# Fitting a nanobody to a ComGF competence protein

The target is a ComGF family competence protein from Erysipelothrix sp. HDW6A, possibly a single domain of it: MTSLLLLSNSLLKVMLNTQVPTISQEELFKVQLLQSLSRASNIMYEDNEISYNYNNDVFVIKQHKSRIIREPGYEILLEGVLSFTANTNFVRVCAKDGCFEIE

The binder is a nanobody, starting from this sequence: QVQLAESGGGLVQAGGSLRLSCAASGRNLRIYTMGWFRQAPGKERDFVAGINWRTGKTYYADSVKGRFTITRDNYKNTLYLQMDSLKPEDTAVYYCKGYLALPGDKRIRKVWGQGTLVTVSS

The two are predicted to dock like this:
Amino acid sequence: MTSLLLLSNSLLKVMLNTQVPTISQEELFKVQLLQSLSRASNIMYEDNEISYNYNNDVFVIKQHKSRIIREPGYEILLEGVLSFTANTNFVRVCAKDGCFEIE
Amino acid sequence: QVQLAESGGGLVQAGGSLRLSCAASGRNLRIYTMGWFRQAPGKERDFVAGINWRTGKTYYADSVKGRFTITRDNYKNTLYLQMDSLKPEDTAVYYCKGYLALPGDKRIRKVWGQGTLVTVSS
């Protein structure tokens, strides 16, 4: 169990605003994704997009340009993205500095 | 079978207005969320506006806030986009997208319309 899953939304906002060097944008994205999916139902993977239900609403996490975003709306979850692959086995994000996966 | 059909595109002068419609066809559809996207020539498809169907909560791209208004009609299963104060930069093919379920189907389907062209002349 990763300790990042226990961070509150308020703490994440403080870390982003102060740019605390001990937590990367990659780790913040991982925490946000895992928190979103842990509260979700009907999680589906199609065309490298993740769709899920939360409180009877549908949300979609996908790549648009060099960003990972959440719909509806245009919430930017991660910048500097070259590729985003999402299926039932893993989520892989590649940026200029390398790739990481979430299983 | 579920289909989305856009209408209302056309040619308009800068500063003008257009209203787009997107009708969802299908009996007893469950609509979760719908939205408008646009694609200018040579560019990727961009988000314009979205709506949570149940609550009516709306979302807008920064570039259209204050000029575009997304609404829906639960009775007609129709999504609207009122576009005011149009600029040449708004020229694009506008697409409707919906997340819907057919009666008795647990799966949520992603459906795109065919697109409707909006041209804003200077």

The site combines the target's beta strands and nearby loops. The strands offer nonpolar Val58 and Val60 along with acidic Glu49, Asp57 and Glu71, while one loop carries Pro72, Gly73 and Tyr74.

Every structure and outcome here is a prediction, and none rests on a binding measurement. Residues are numbered sequentially along each chain rather than by an antibody scheme. Each candidate is built from, and compared with, the best design so far.

## Positions across the binder's CDR loops

The first candidate carries I108D in CDR3, and predicted affinity falls. The edit trades a hydrophobic side chain for a charged one, but neither this candidate nor the starting design docks convincingly, so contacts cannot explain the drop.

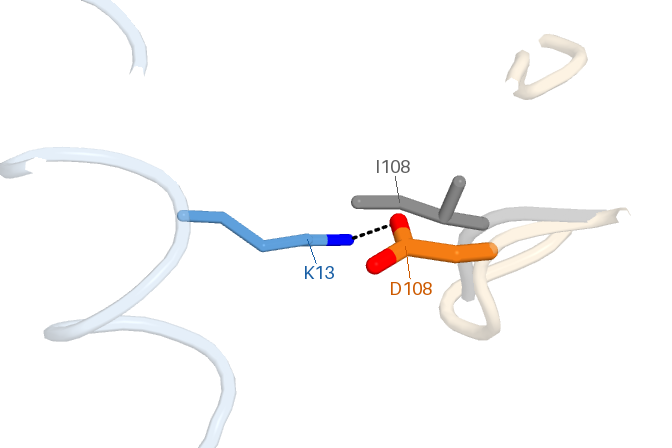
I108D near target Lys13, with the old binder laid onto the new pose; the old side chain is gray, the new one orange and the target blue. The close-ups each come from a single predicted structure, whose polar contacts are dashed; a bond that most other predictions lack is treated as absent in the text.

Y59G/K110R is expected to be a weaker binder. It removes an aromatic ring from CDR2 and swaps one positive side chain for another in CDR3. The placement stays uncertain, and the two effects cannot be separated.

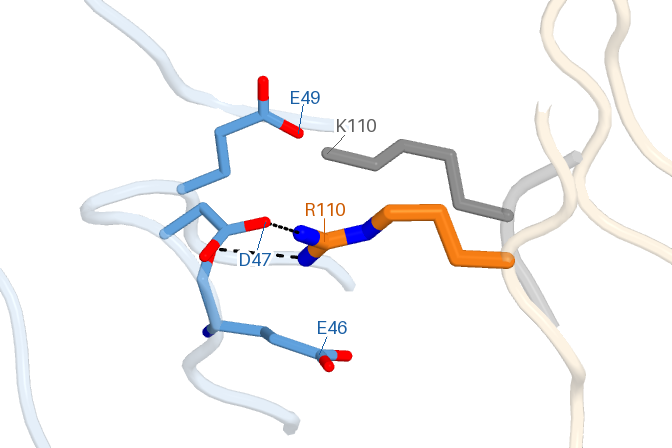
K110R with target Glu46, Asp47 and Glu49.

With R54T/I108M, predicted affinity drops. CDR2 loses a positive charge and CDR3 gains a more flexible hydrophobic side chain, but there is no dependable interface to interpret.

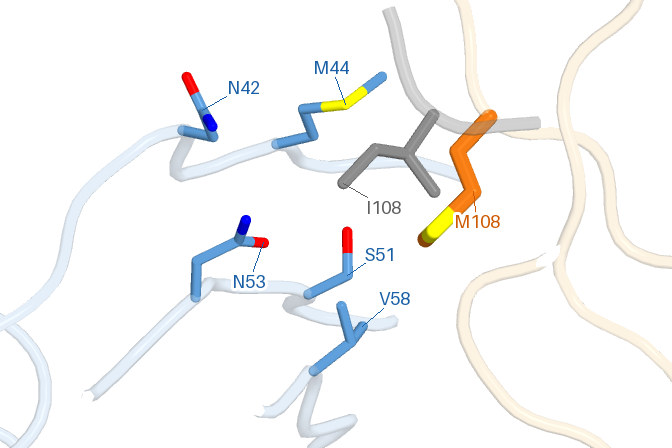
I108M with target Met44, Ser51 and Val58.

Y59R is predicted to bind more weakly. A long, charged side chain replaces the CDR2 ring, and how the binder sits remains unresolved.

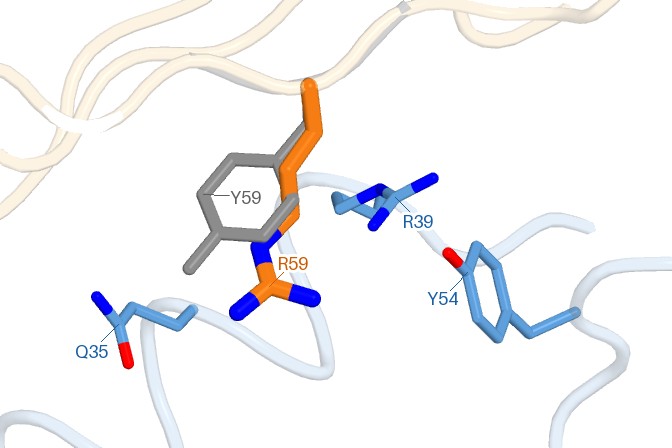
Y59R near target Gln35, Arg39 and Tyr54, with the old binder laid onto the new pose.

T33F lowers predicted affinity. It puts a bulky ring into CDR1, though without a reliable model of the complex the cause is unclear.

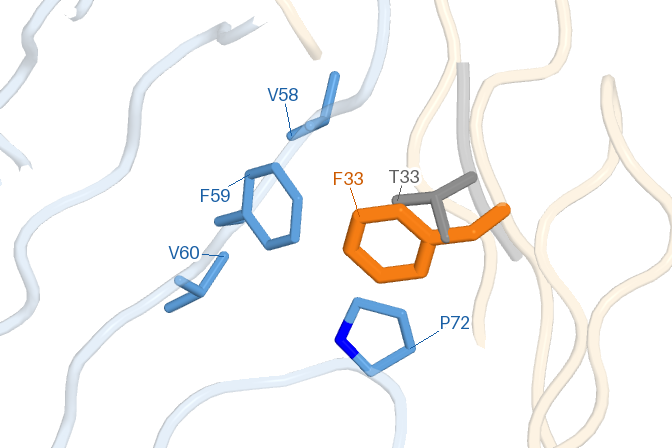
T33F with target Val58, Val60 and Pro72.

Y32W/T55S is expected to be a stronger binder and becomes the best design so far. An uncertain placement gives way to a defined one: binder Trp32 rests against target Val58, and binder Ser55 hydrogen-bonds to target Asp57. A broad indole suits a nonpolar surface and a hydroxyl suits a carboxylate, but neither edit can take sole credit. Both are carried forward.

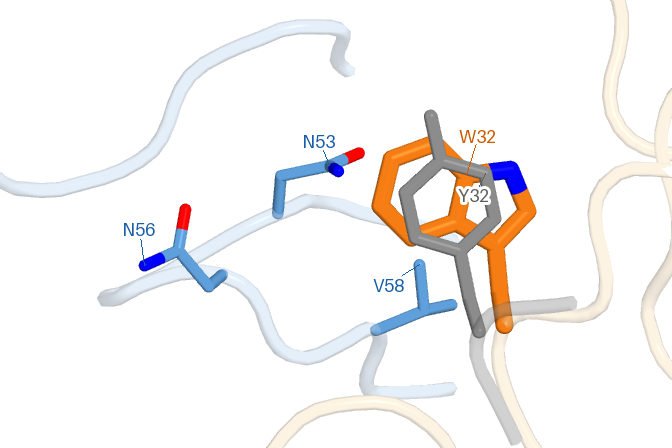
Y32W with target Asn53, Asn56 and Val58.

## The binder's aromatic and polar contacts

Y99F makes predicted affinity fall sharply. Tyr99 in CDR3 lies against target Val60 and hydrogen-bonds to target Glu71, whereas the Phe version has no trustworthy pose. Only the hydroxyl is removed, which suggests that its bond to the acid anchors the interface.

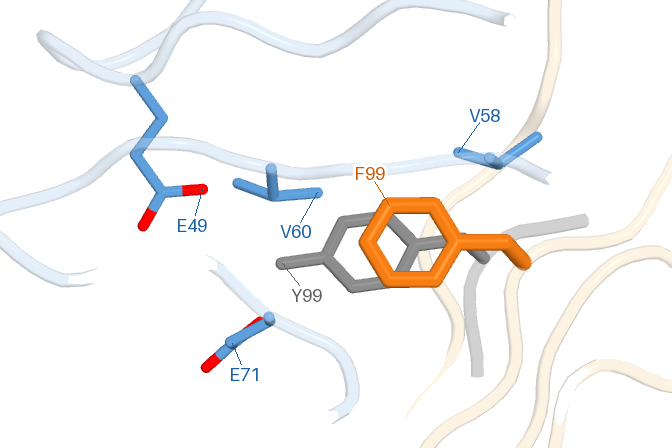
Y99F with target Val58, Val60 and Glu71.

N52G/K110Y is expected to be a weaker binder. Binder Asn52 hydrogen-bonds to target Asp57 and sits against both it and Pro72, while binder Lys110 forms a salt bridge with target Glu49. The edits remove the amide and the charge, and the docking becomes uncertain. Either loss could be responsible.

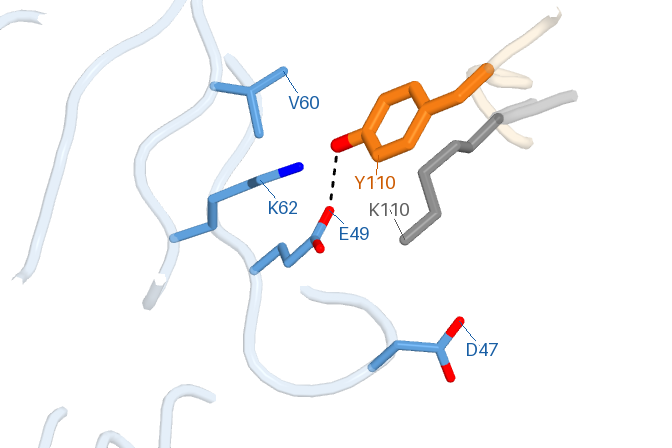
K110Y with target Glu49, Val60 and Lys62.

For N52Y/Y59F, predicted affinity falls a long way. A large ring replaces the binder amide that meets target Asp57, and binder Tyr59, which covers target Pro72 and Gly73, loses its hydroxyl. No clear pose remains. Crowding at position 52 is plausible, but the second edit may matter too.

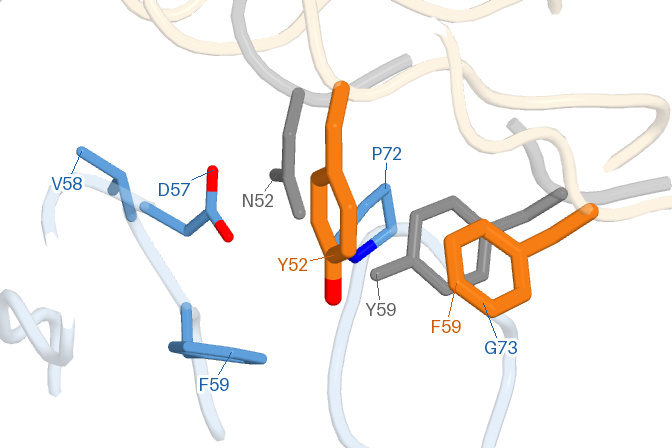
N52Y/Y59F with target Asp57, Pro72 and Gly73.

S55G weakens predicted binding. Glycine lacks the hydroxyl that binder Ser55 offers target Asp57, and it may also loosen CDR2. Either could explain why the model no longer places the binder reliably.

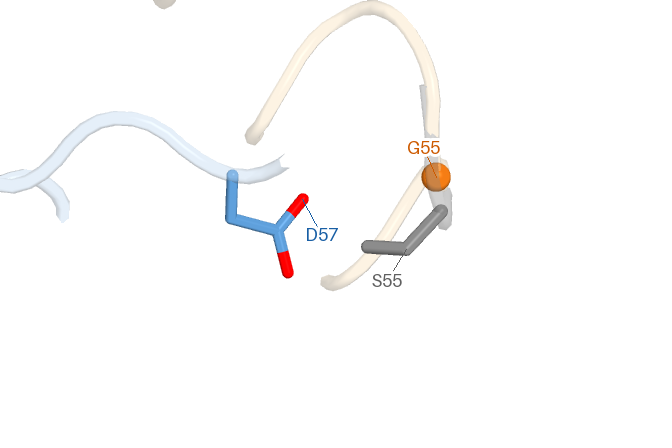
S55G with target Asp57.

Y59Q/Y99P is expected to be a much weaker binder, and its placement is uncertain. The edits take away the ring over target Pro72 and Gly73 as well as the ring that reaches target Val60 and Glu71. Proline also constrains the backbone, so several causes are possible.

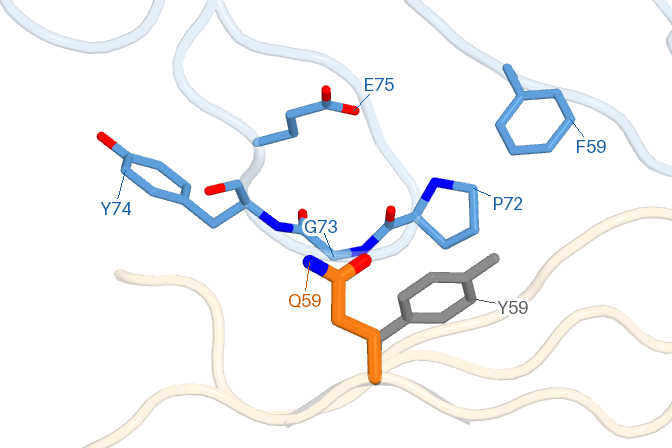
Y59Q near target Pro72, Gly73 and Tyr74, with the variant laid onto the earlier design's pose.

T33W/Y59W brings a steep fall in predicted affinity. Binder Thr33 only grazes target Val58 and Pro72, and binder Tyr59 already lies against that proline. With tryptophan at both positions, the model finds no convincing fit, perhaps because there is too little room.

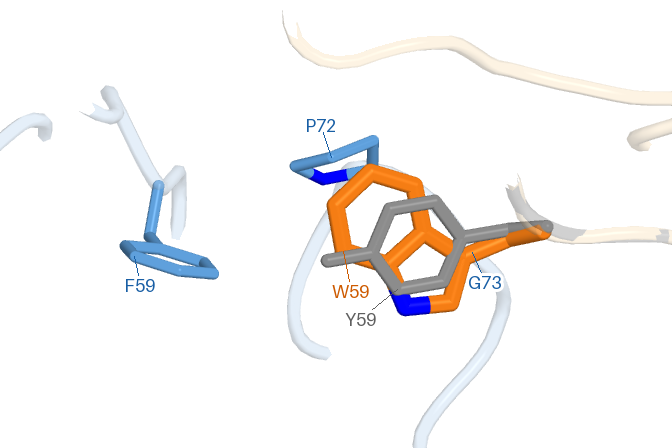
Y59W near target Phe59, Pro72 and Gly73, with the variant laid onto the earlier design's pose.

With S55N, predicted affinity falls. Binder Ser55 hydrogen-bonds to target Asp57, and asparagine could in principle do the same, yet the pose becomes unreliable. Taken with the glycine result, this suggests that the position needs a donor with a short reach.

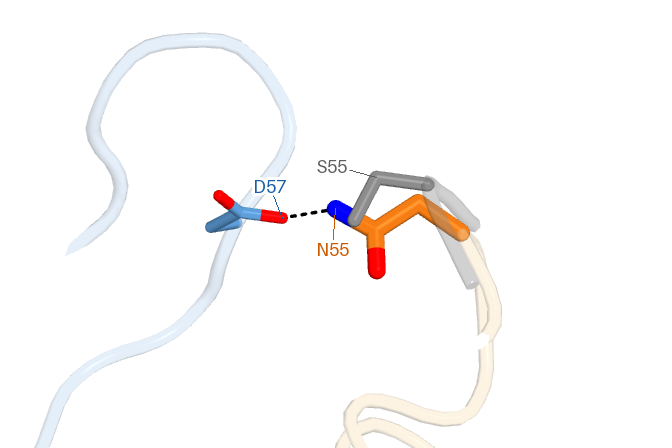
S55N with target Asp57.

## Around the target's Pro72

Y59V is predicted to bind far more weakly, and the binder loses its defined placement. Short, branched valine probably cannot cover target Pro72 and Gly73 as tyrosine does. Aromatic rings often stack well on proline, and glycine lets them approach the backbone.

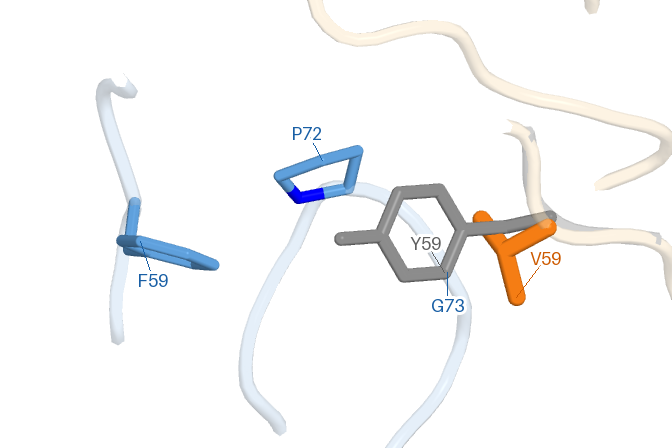
Y59V near target Phe59, Pro72 and Gly73, with the variant laid onto the earlier design's pose.

T33A raises predicted affinity greatly and is carried forward. Where binder Thr33 merely brushes target Val58 and Pro72, Ala33 settles against the proline. Binder Tyr99 gains packing with target Glu71 and Pro72, and binder Asn52 moves its hydrogen bond from target Asp57 to the backbone of Val58. Binder Ile108 loses its packing with target Met44.

The smaller side chain seems to let the surfaces fit more closely. That reading agrees with the lower predicted affinity of the candidates carrying Phe or Trp here.

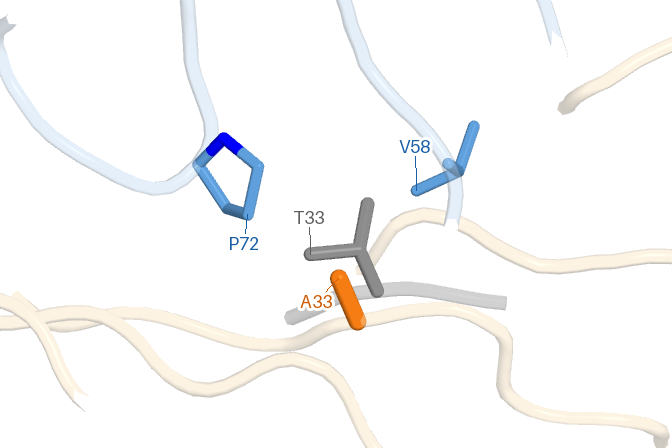
T33A with target Val58 and Pro72.

G50L is expected to be a much weaker binder. Like the glycine it replaces, binder Leu50 only skims target Pro72, but the pose shifts. The binder's Trp32, Ala33 and Phe47 lose their packing with target Val58, Pro72 and Gly73, respectively. The added bulk appears to push the binder out of position.

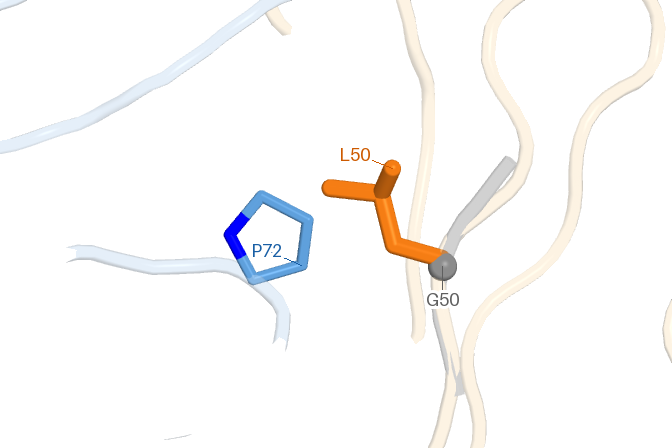
G50L near target Pro72, with the old binder laid onto the new pose.

With N52Q, predicted affinity rises, and this becomes the best design so far. Binder Gln52 keeps asparagine's packing with target Asp57 and its hydrogen bond to the Val58 backbone, and it also reaches Pro72. Elsewhere, binder Arg54 gains packing with target Asn56, while binder Lys110 loses it with target Val60. The extra methylene probably adds reach while preserving the amide, which both Gly and Tyr lack.

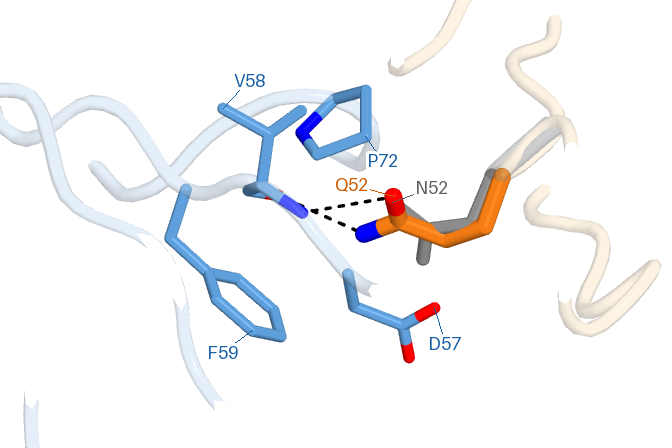
N52Q with target Asp57, Val58 and Pro72.

G50Y sends predicted affinity far down. Binder Tyr50 does press against target Pro72, which glycine hardly reaches, but binder Lys110 loses its hydrogen bond to target Ser51. These contacts alone do not explain so large a fall. Together with the leucine result, it suggests that position 50 has little room for a side chain.

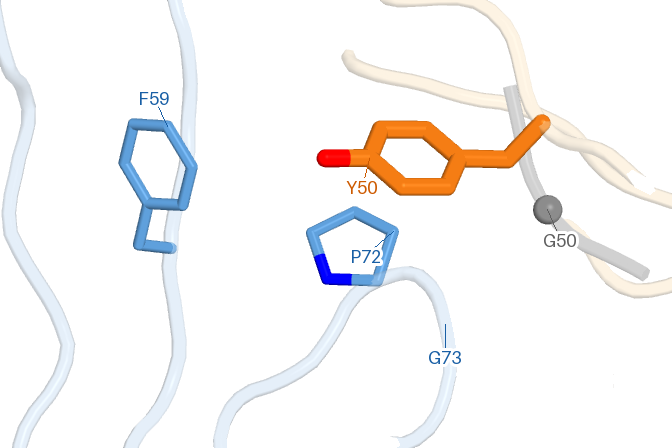
G50Y with target Phe59, Pro72 and Gly73.

## The whole interface

The best design overall carries Y32W/T33A/N52Q/T55S: QVQLAESGGGLVQAGGSLRLSCAASGRNLRIWAMGWFRQAPGKERDFVAGIQWRSGKTYYADSVKGRFTITRDNYKNTLYLQMDSLKPEDTAVYYCKGYLALPGDKRIRKVWGQGTLVTVSS

It is expected to be a far stronger binder than the starting design, and its interface is modelled with confidence.

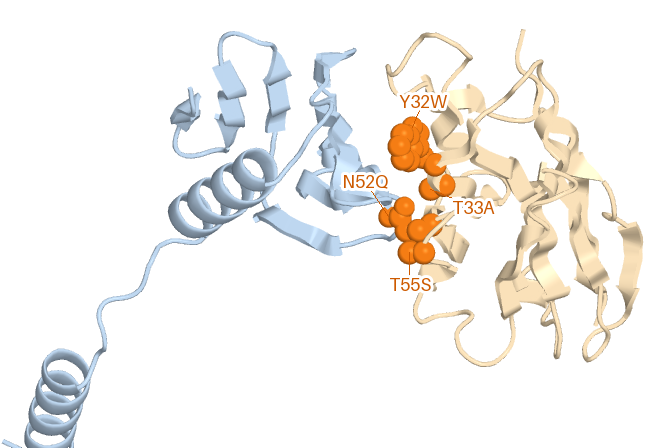
The final complex, with the target pale blue, the binder pale orange and side chains that differ from the start shown as orange spheres.

## What this target wants from a binder

The predictions favor close packing around the target's Val58 and Pro72. On the binder, that means small residues at Ala33 and Gly50, with aromatic rings nearby. Tyr59 covers target Pro72 and Gly73, and Tyr99 spans the nonpolar patch while hydrogen-bonding to target Glu71. Trp32 lies against target Asn53, Asn56 and Val58, although its own contribution is never isolated.

Polar contacts appear to depend on side-chain length. The models favor a short hydroxyl at binder Ser55 for target Asp57, and the longer amide of binder Gln52 for the target's Val58 backbone.

Further out, binder Lys97 and Lys110 pair with target Glu71 and Glu49, and binder Ile108 packs against the strands. In the framework, binder Phe47 meets target Gly73 and Tyr74, and binder Asp46 pairs with target Lys65. The evidence for these is thinner, since none is edited alone in a well-docked design.

The predictions argue against bulk at binder positions 33 and 50, replacing Tyr59, putting Gly or Asn in place of Ser55, and removing the Tyr99 hydroxyl.